Mutational analysis of an antibody Fv designed against zebrafish TBCCD1

The starting design is an antibody Fv that lies across several strands and adjoining loops of TBCC domain-containing protein 1 (tbccd1) from Danio rerio. Nothing here comes from an experiment: structures and effects on binding alike are computed.

Target: PPGSRLVLMSQVCKQTLAKDSEKLNDVNIKLHRCSEAFIYLLSPLWSVTLDKCRNSTLVLGPVRTSVHIQSCENVRVVCVAGRLTIGGSFNCTIHSLTPTRPLLLPGNASLTLGPFHTQYPTLEDHMASAGLAVVPNLWNQPLLFGV

Starting design: VH: QVQLVQSGAEVKKPGASVKVSCKASGYTFTRYAMNWMRQAPGQGLEWMGWINPILGITTYADKFQGRVTFTLDTSISTAYMELSRLRSDDTAVYYCARDYGFTWEFDYWGQGTLVTVSS VL: DVVMTQSPLSLPVTLGQPASISCRSSQSLVHSDGNTYLHWYLQKPGQSPQLLIYKVSNRDSGVPDRFSGSGSGTDFTLKISRVEAEDVGVYYCMQGTYYPYTFGQGTKLEIK

Heavy- and light-chain residues carry the prefixes H: and L:, and unprefixed residues belong to the target. Numbering is sequential along each chain and follows no antibody scheme.

In CDR-H2, H:W50 rests on Y40, while H:I57 and H:T59 lie against F38. From CDR-H3, H:F102 meets A18 and Y40 and H:W104 meets T16, while H:R31 of CDR-H1 reaches P121. The light chain holds the stretch from K14 to L17 through H-bonds and packing shared among L:H31, L:S32, L:Y98 and L:Y99. Each mutant is built on, and compared with, the best design so far, called the parent.

1. The first mutant changes N to S at position H:52 and L to F at position H:55, where the original residues only graze Y40 and T118, respectively. Predicted binding is essentially unchanged, and the parent stays. H:S52 has no lasting contact, while H:F55 lies against V59 and T118. The larger ring thus finds more surface, with no evident net benefit in this pairing.

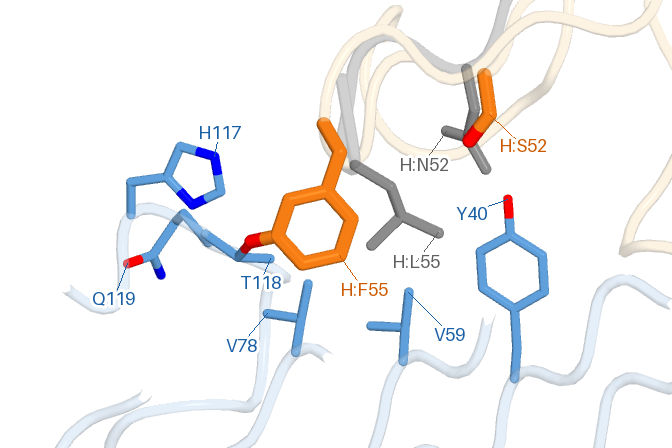
L to F at H:55 and N to S at H:52, with old side chains in gray, new ones in orange and target residues, including Y40, V59 and T118, in blue. These views use one predicted model apiece and draw its polar contacts as dashes; the text follows the consensus of the predictions, so the two can differ.

2. The same two mutations are joined by G to R at position H:101, a glycine with no stable target contact. Should the binder carry all three, its affinity is expected to hold roughly steady, so none is retained. H:S52 now packs against Y40, H:F55 meets V78 and T118, and H:R101 forms a salt bridge with D20. The cost of desolvating and ordering these charged side chains may cancel their attraction.

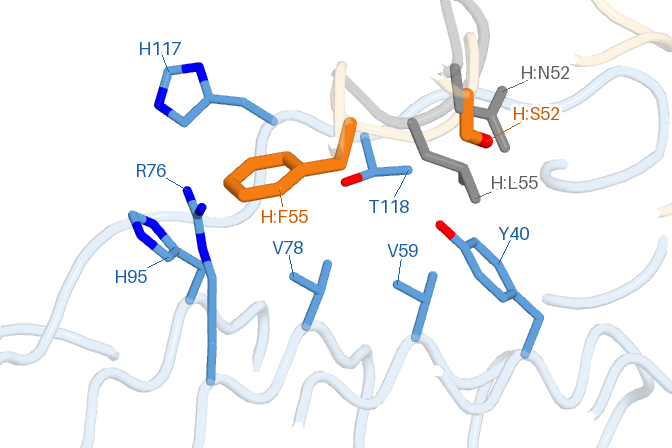
L to F at H:55 and N to S at H:52, shown with Y40, V78, H95 and T118.

3. N to S at position H:52 and L to F at position H:55 are combined with T to E at position H:58 and T to K at position H:59. In the parent, H:T58 brushes F38 and H:T59 rests on it. Modelled engagement of the target intensifies, and this mutant becomes the parent. H:F55 settles among V59, V78, F116 and T118, a largely nonpolar patch suited to an aromatic ring. H:K59 packs against F38, presumably through its aliphatic stem, while H:S52 and H:E58 make only glancing contacts. Since the first pair alone is neutral, the gain seems to need something from the second pair.

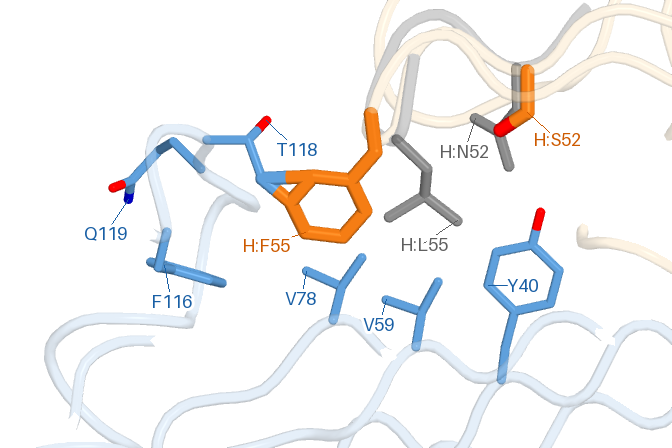
L to F at H:55 and N to S at H:52, shown with Y40, V59, V78, F116 and T118.

4. I to T at position H:57 and K to T at position H:59 replace two residues that lean on F38. Predicted binding weakens relative to the parent, which is kept. H:T57 hydrogen-bonds to Y40 instead of packing against F38, while H:T59 still meets that ring. H:F55 leaves V78 and picks up Y40 and L42. Reduced nonpolar contact or loss of the lysine could be responsible, and this mutant cannot separate them.

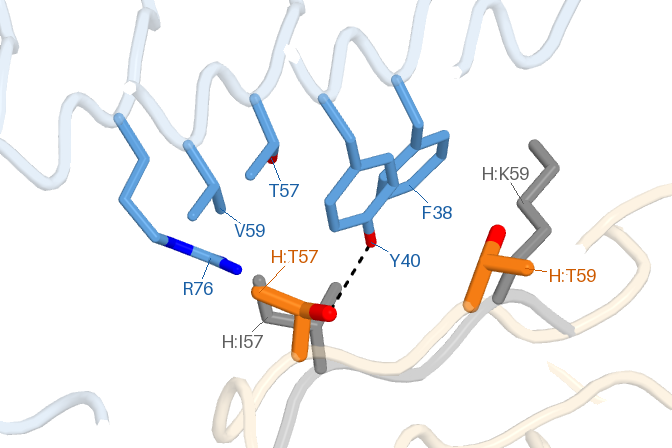
I to T at H:57 and K to T at H:59, beside target residues F38, Y40 and T57.

5. F to L at position H:55 is paired with S to L at position L:32. The phenylalanine contacts V59, V78, F116 and T118, and the serine is hydrogen-bonded to Q15. With both leucines, the binder's affinity is predicted to fall sharply, and the parent stands. No reliable pose emerges, so new contacts cannot be assigned. The leucine at H:55 is already present in the starting design, which casts suspicion on the loss of the serine hydroxyl, although neither mutation is isolated.

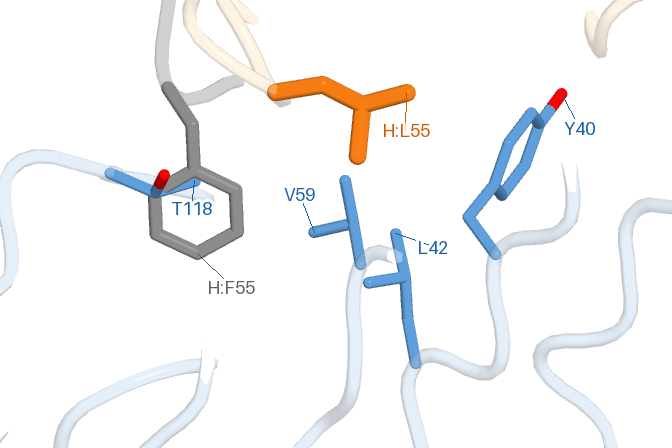
F to L at H:55, with the parent laid onto the mutant's pose and Y40, L42, V59 and T118 drawn.

6. A single mutation, I to M at position H:54, alters a residue in marginal contact with L42 and V59. Computed engagement wanes steeply, and the isoleucine is kept. The mutant cannot be placed on the target with confidence, and the parent's faint contacts do not explain so large a loss. A compact, β-branched side chain may support CDR-H2 in a way that flexible methionine cannot.

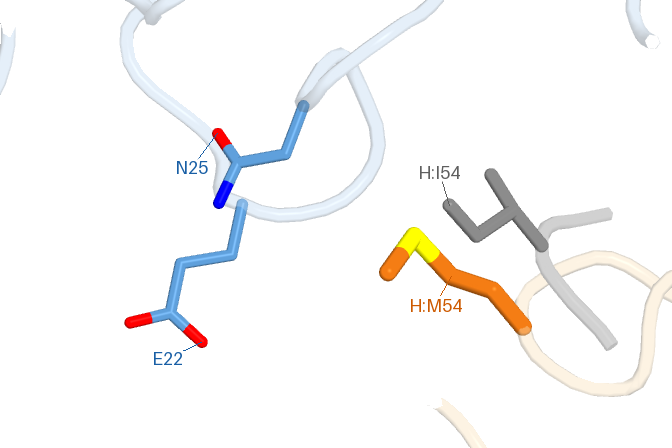
I to M at H:54, with the parent laid onto the mutant's pose and E22 and N25 drawn.

7. E to T at position H:58 accompanies N to K at position L:35. The glutamate skims F38, and the asparagine has no persistent target contact. Predicted binding improves, making this the new parent. H:T58 remains at the fringe of F38 and L:K35 finds no stable partner, but H:I57 gains packing against Y40. A small adjustment of the loop or the more positive net charge may contribute, though neither mutation can be credited alone.

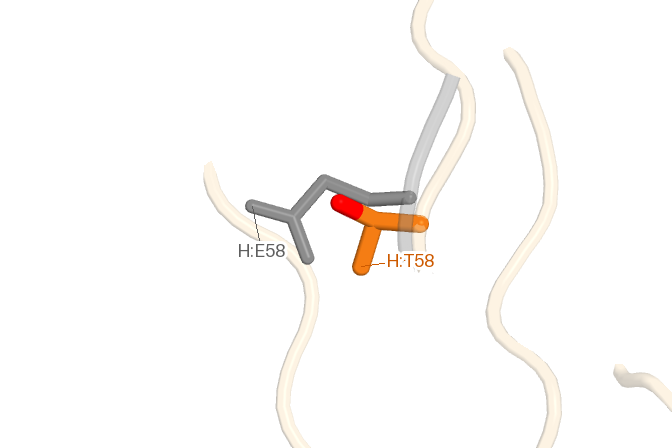
E to T at H:58, with no target residue near enough to draw.

8. I to T at position H:57 is made with G to A at position L:96. The isoleucine covers F38, Y40 and the target's T57, whereas the glycine has no regular contact. Should the binder carry this pair, its affinity is expected to fall, so the parent remains. H:T57 hydrogen-bonds to Y40, and L:A96 adds no contact. H:I54 and H:F102 lose Y40, and H:F55 again exchanges V78 for Y40 and L42. Either this rearrangement or an indirect effect of the alanine could underlie the loss.

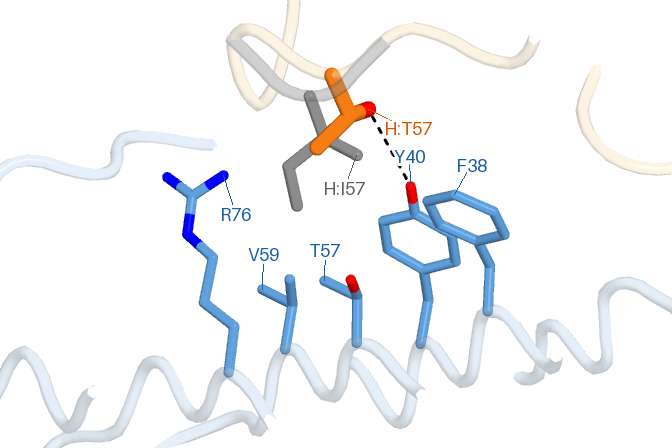
I to T at H:57, shown with target residues F38, Y40, T57 and V59.

9. This mutant has K to T at position H:59, T to K at position H:103 and K to N at position L:35. Of the old residues, only H:K59 steadily touches the target, at F38. Modelled engagement wanes, and the mutations are dropped. H:T59 still packs there, and the other two positions remain without partners. The contacts leave the loss unexplained, but it suggests that at least one of the removed lysines is useful.

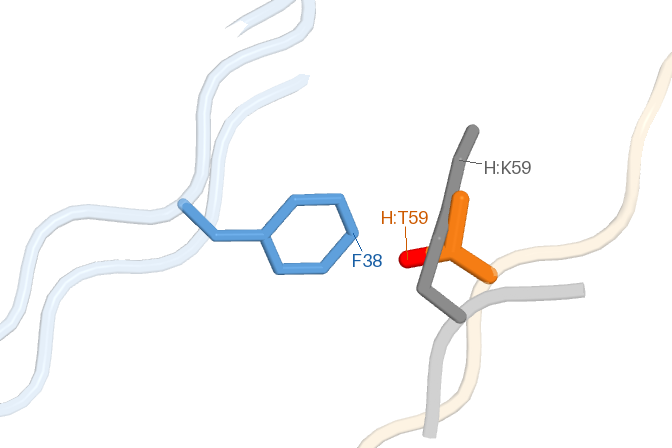
K to T at H:59, next to F38.

10. I to T at position H:57 comes with K to R at position H:59. Both old residues lie on F38, and the isoleucine also on Y40 and the target's T57. Predicted binding is weaker than that of the parent, which stays. H:R59 preserves the F38 contact, but H:T57 only grazes the isoleucine's partners, and H:I54 loses Y40. Looser packing may matter, or arginine may substitute poorly for lysine despite its equal charge.

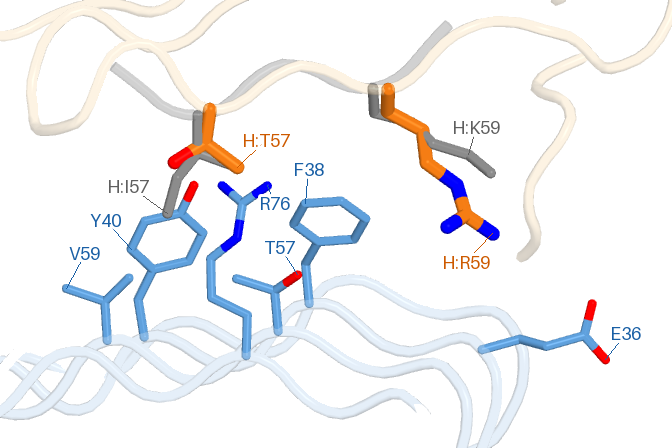
I to T at H:57 and K to R at H:59, shown with target residues E36, F38, Y40 and T57.

11. I to V at position H:57 shortens the side chain covering F38, Y40 and the target's T57, while T to K at position H:103 replaces one without stable contacts. With these mutations, affinity is predicted to stay about level, and the parent is retained. H:V57 packs against F38 alone, H:K103 finds no partner, and H:R31 loses P121. The smaller nonpolar residue appears tolerable, unless the lysine masks a cost.

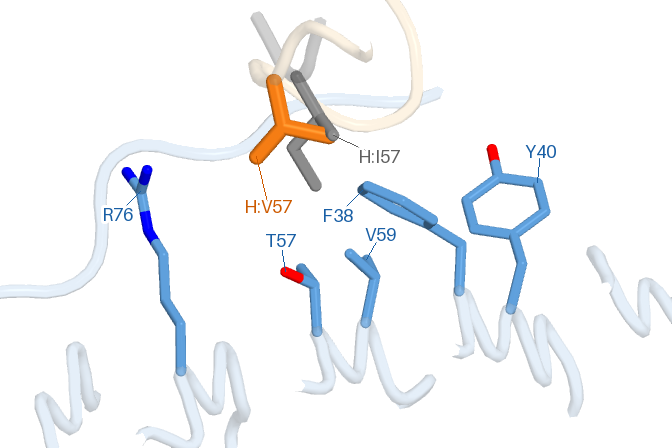
I to V at H:57, beside target residues F38, Y40 and T57.

12. T to K at position H:103 is now paired with N to K at position L:58, in CDR-L2. Neither old residue consistently touches the target. Computed engagement intensifies, and both mutations pass into the new parent. Neither lysine makes a lasting contact, so direct interactions do not account for the gain. Longer-range electrostatics or altered loop conformation are possible causes.

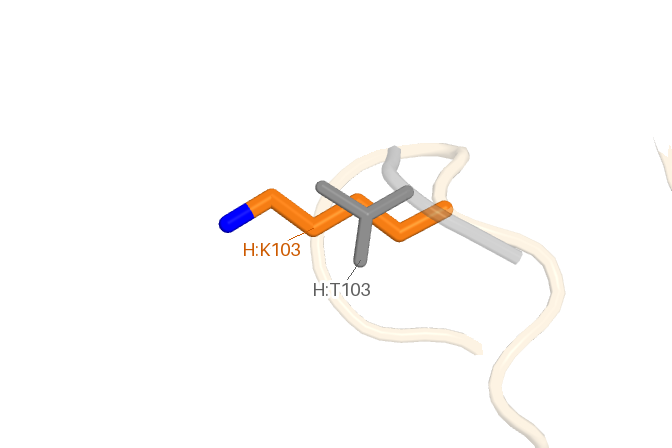
T to K at H:103, with no target residue within drawing range.

13. I to T at position H:57 is made alone, replacing the isoleucine on F38, Y40 and the target's T57. Predicted binding is about the same, and the parent keeps its isoleucine. H:T57 hydrogen-bonds to Y40, and H:F55 gives up V78 for Y40, L42 and Y120. H:I54 loses Y40, and H:F102 loses A18. The new interactions plausibly offset those lost. The declines in mutants 4, 8 and 10 may therefore reflect their accompanying mutations or different parents.

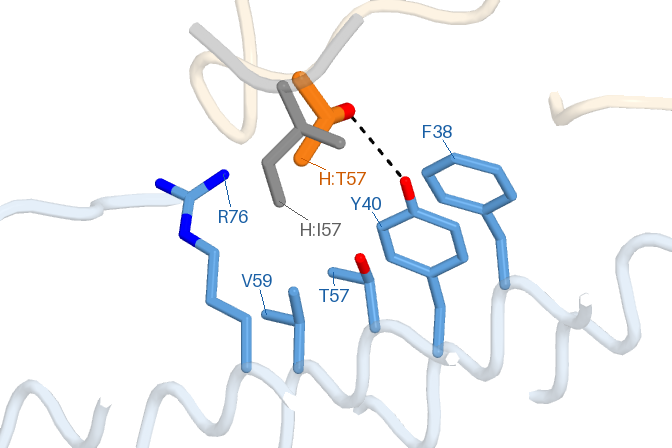
I to T at H:57, shown with target residues F38, Y40, T57 and R76.

14. T to E at position H:58 is combined with K to T at position H:103 and K to N at position L:58. The threonine brushes F38, and the lysines have no regular partners. Should the binder carry these mutations, its affinity is expected to fall, and the parent is kept. Contacts at all three positions stay as they were and offer no explanation. Each mutation lowers the net charge, which is consistent with an electrostatic effect but does not establish one.

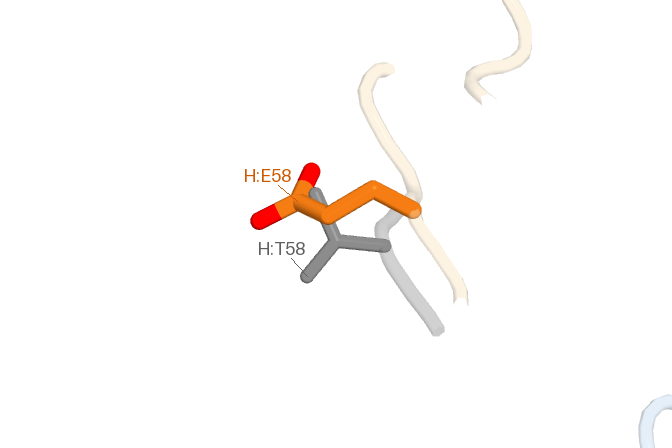
T to E at H:58, with no target residue close enough to show.

Mutant 12 is the best design overall, with predicted binding far better than at the start and an interface modelled with moderate confidence. It differs from the starting design by H:S52, H:F55, H:K59, H:K103, L:K35 and L:K58.

Final design: VH: QVQLVQSGAEVKKPGASVKVSCKASGYTFTRYAMNWMRQAPGQGLEWMGWISPIFGITKYADKFQGRVTFTLDTSISTAYMELSRLRSDDTAVYYCARDYGFKWEFDYWGQGTLVTVSS VL: DVVMTQSPLSLPVTLGQPASISCRSSQSLVHSDGKTYLHWYLQKPGQSPQLLIYKVSKRDSGVPDRFSGSGSGTDFTLKISRVEAEDVGVYYCMQGTYYPYTFGQGTKLEIK

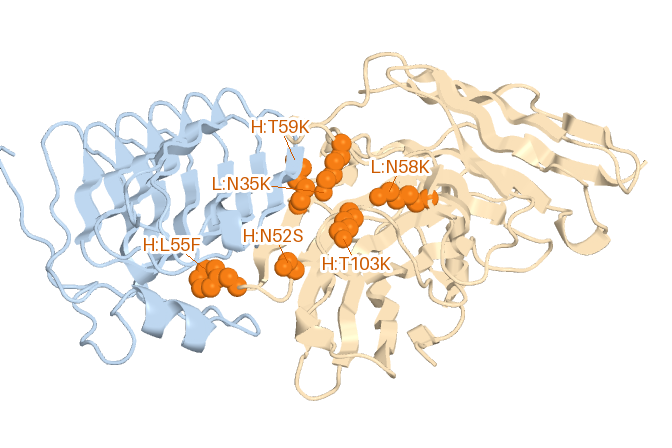
The whole final complex, with the target in pale blue, the binder in pale orange and side chains that differ from the start as orange spheres.

The predictions favor a binder that combines nonpolar packing around F38 and Y40 with hydrogen bonding from K14 to T16. In the final model, H:W50, H:I57 and H:K59 cover F38, while H:I54, H:I57 and H:F102 cover Y40. The aromatic H:F55 extends this surface to V78, H95, H117 and T118, although its separate benefit is untested. Isoleucine is preferred to methionine at H:54, whereas H:57 can accept the smaller β-branched valine or threonine in some backgrounds, without gain. Every mutant that replaces H:K59 fares worse, though always alongside other mutations.

On the light chain, the models favor keeping the hydrogen-bonding side chains of L:H31, L:S32 and L:Y99. Lysines at L:35, L:58 and H:103 accompany predicted gains without steady contacts, but added positive charge does not always help, as H:R101 shows. The changes most clearly disfavored are methionine at H:54 and the pair of leucines at H:55 and L:32.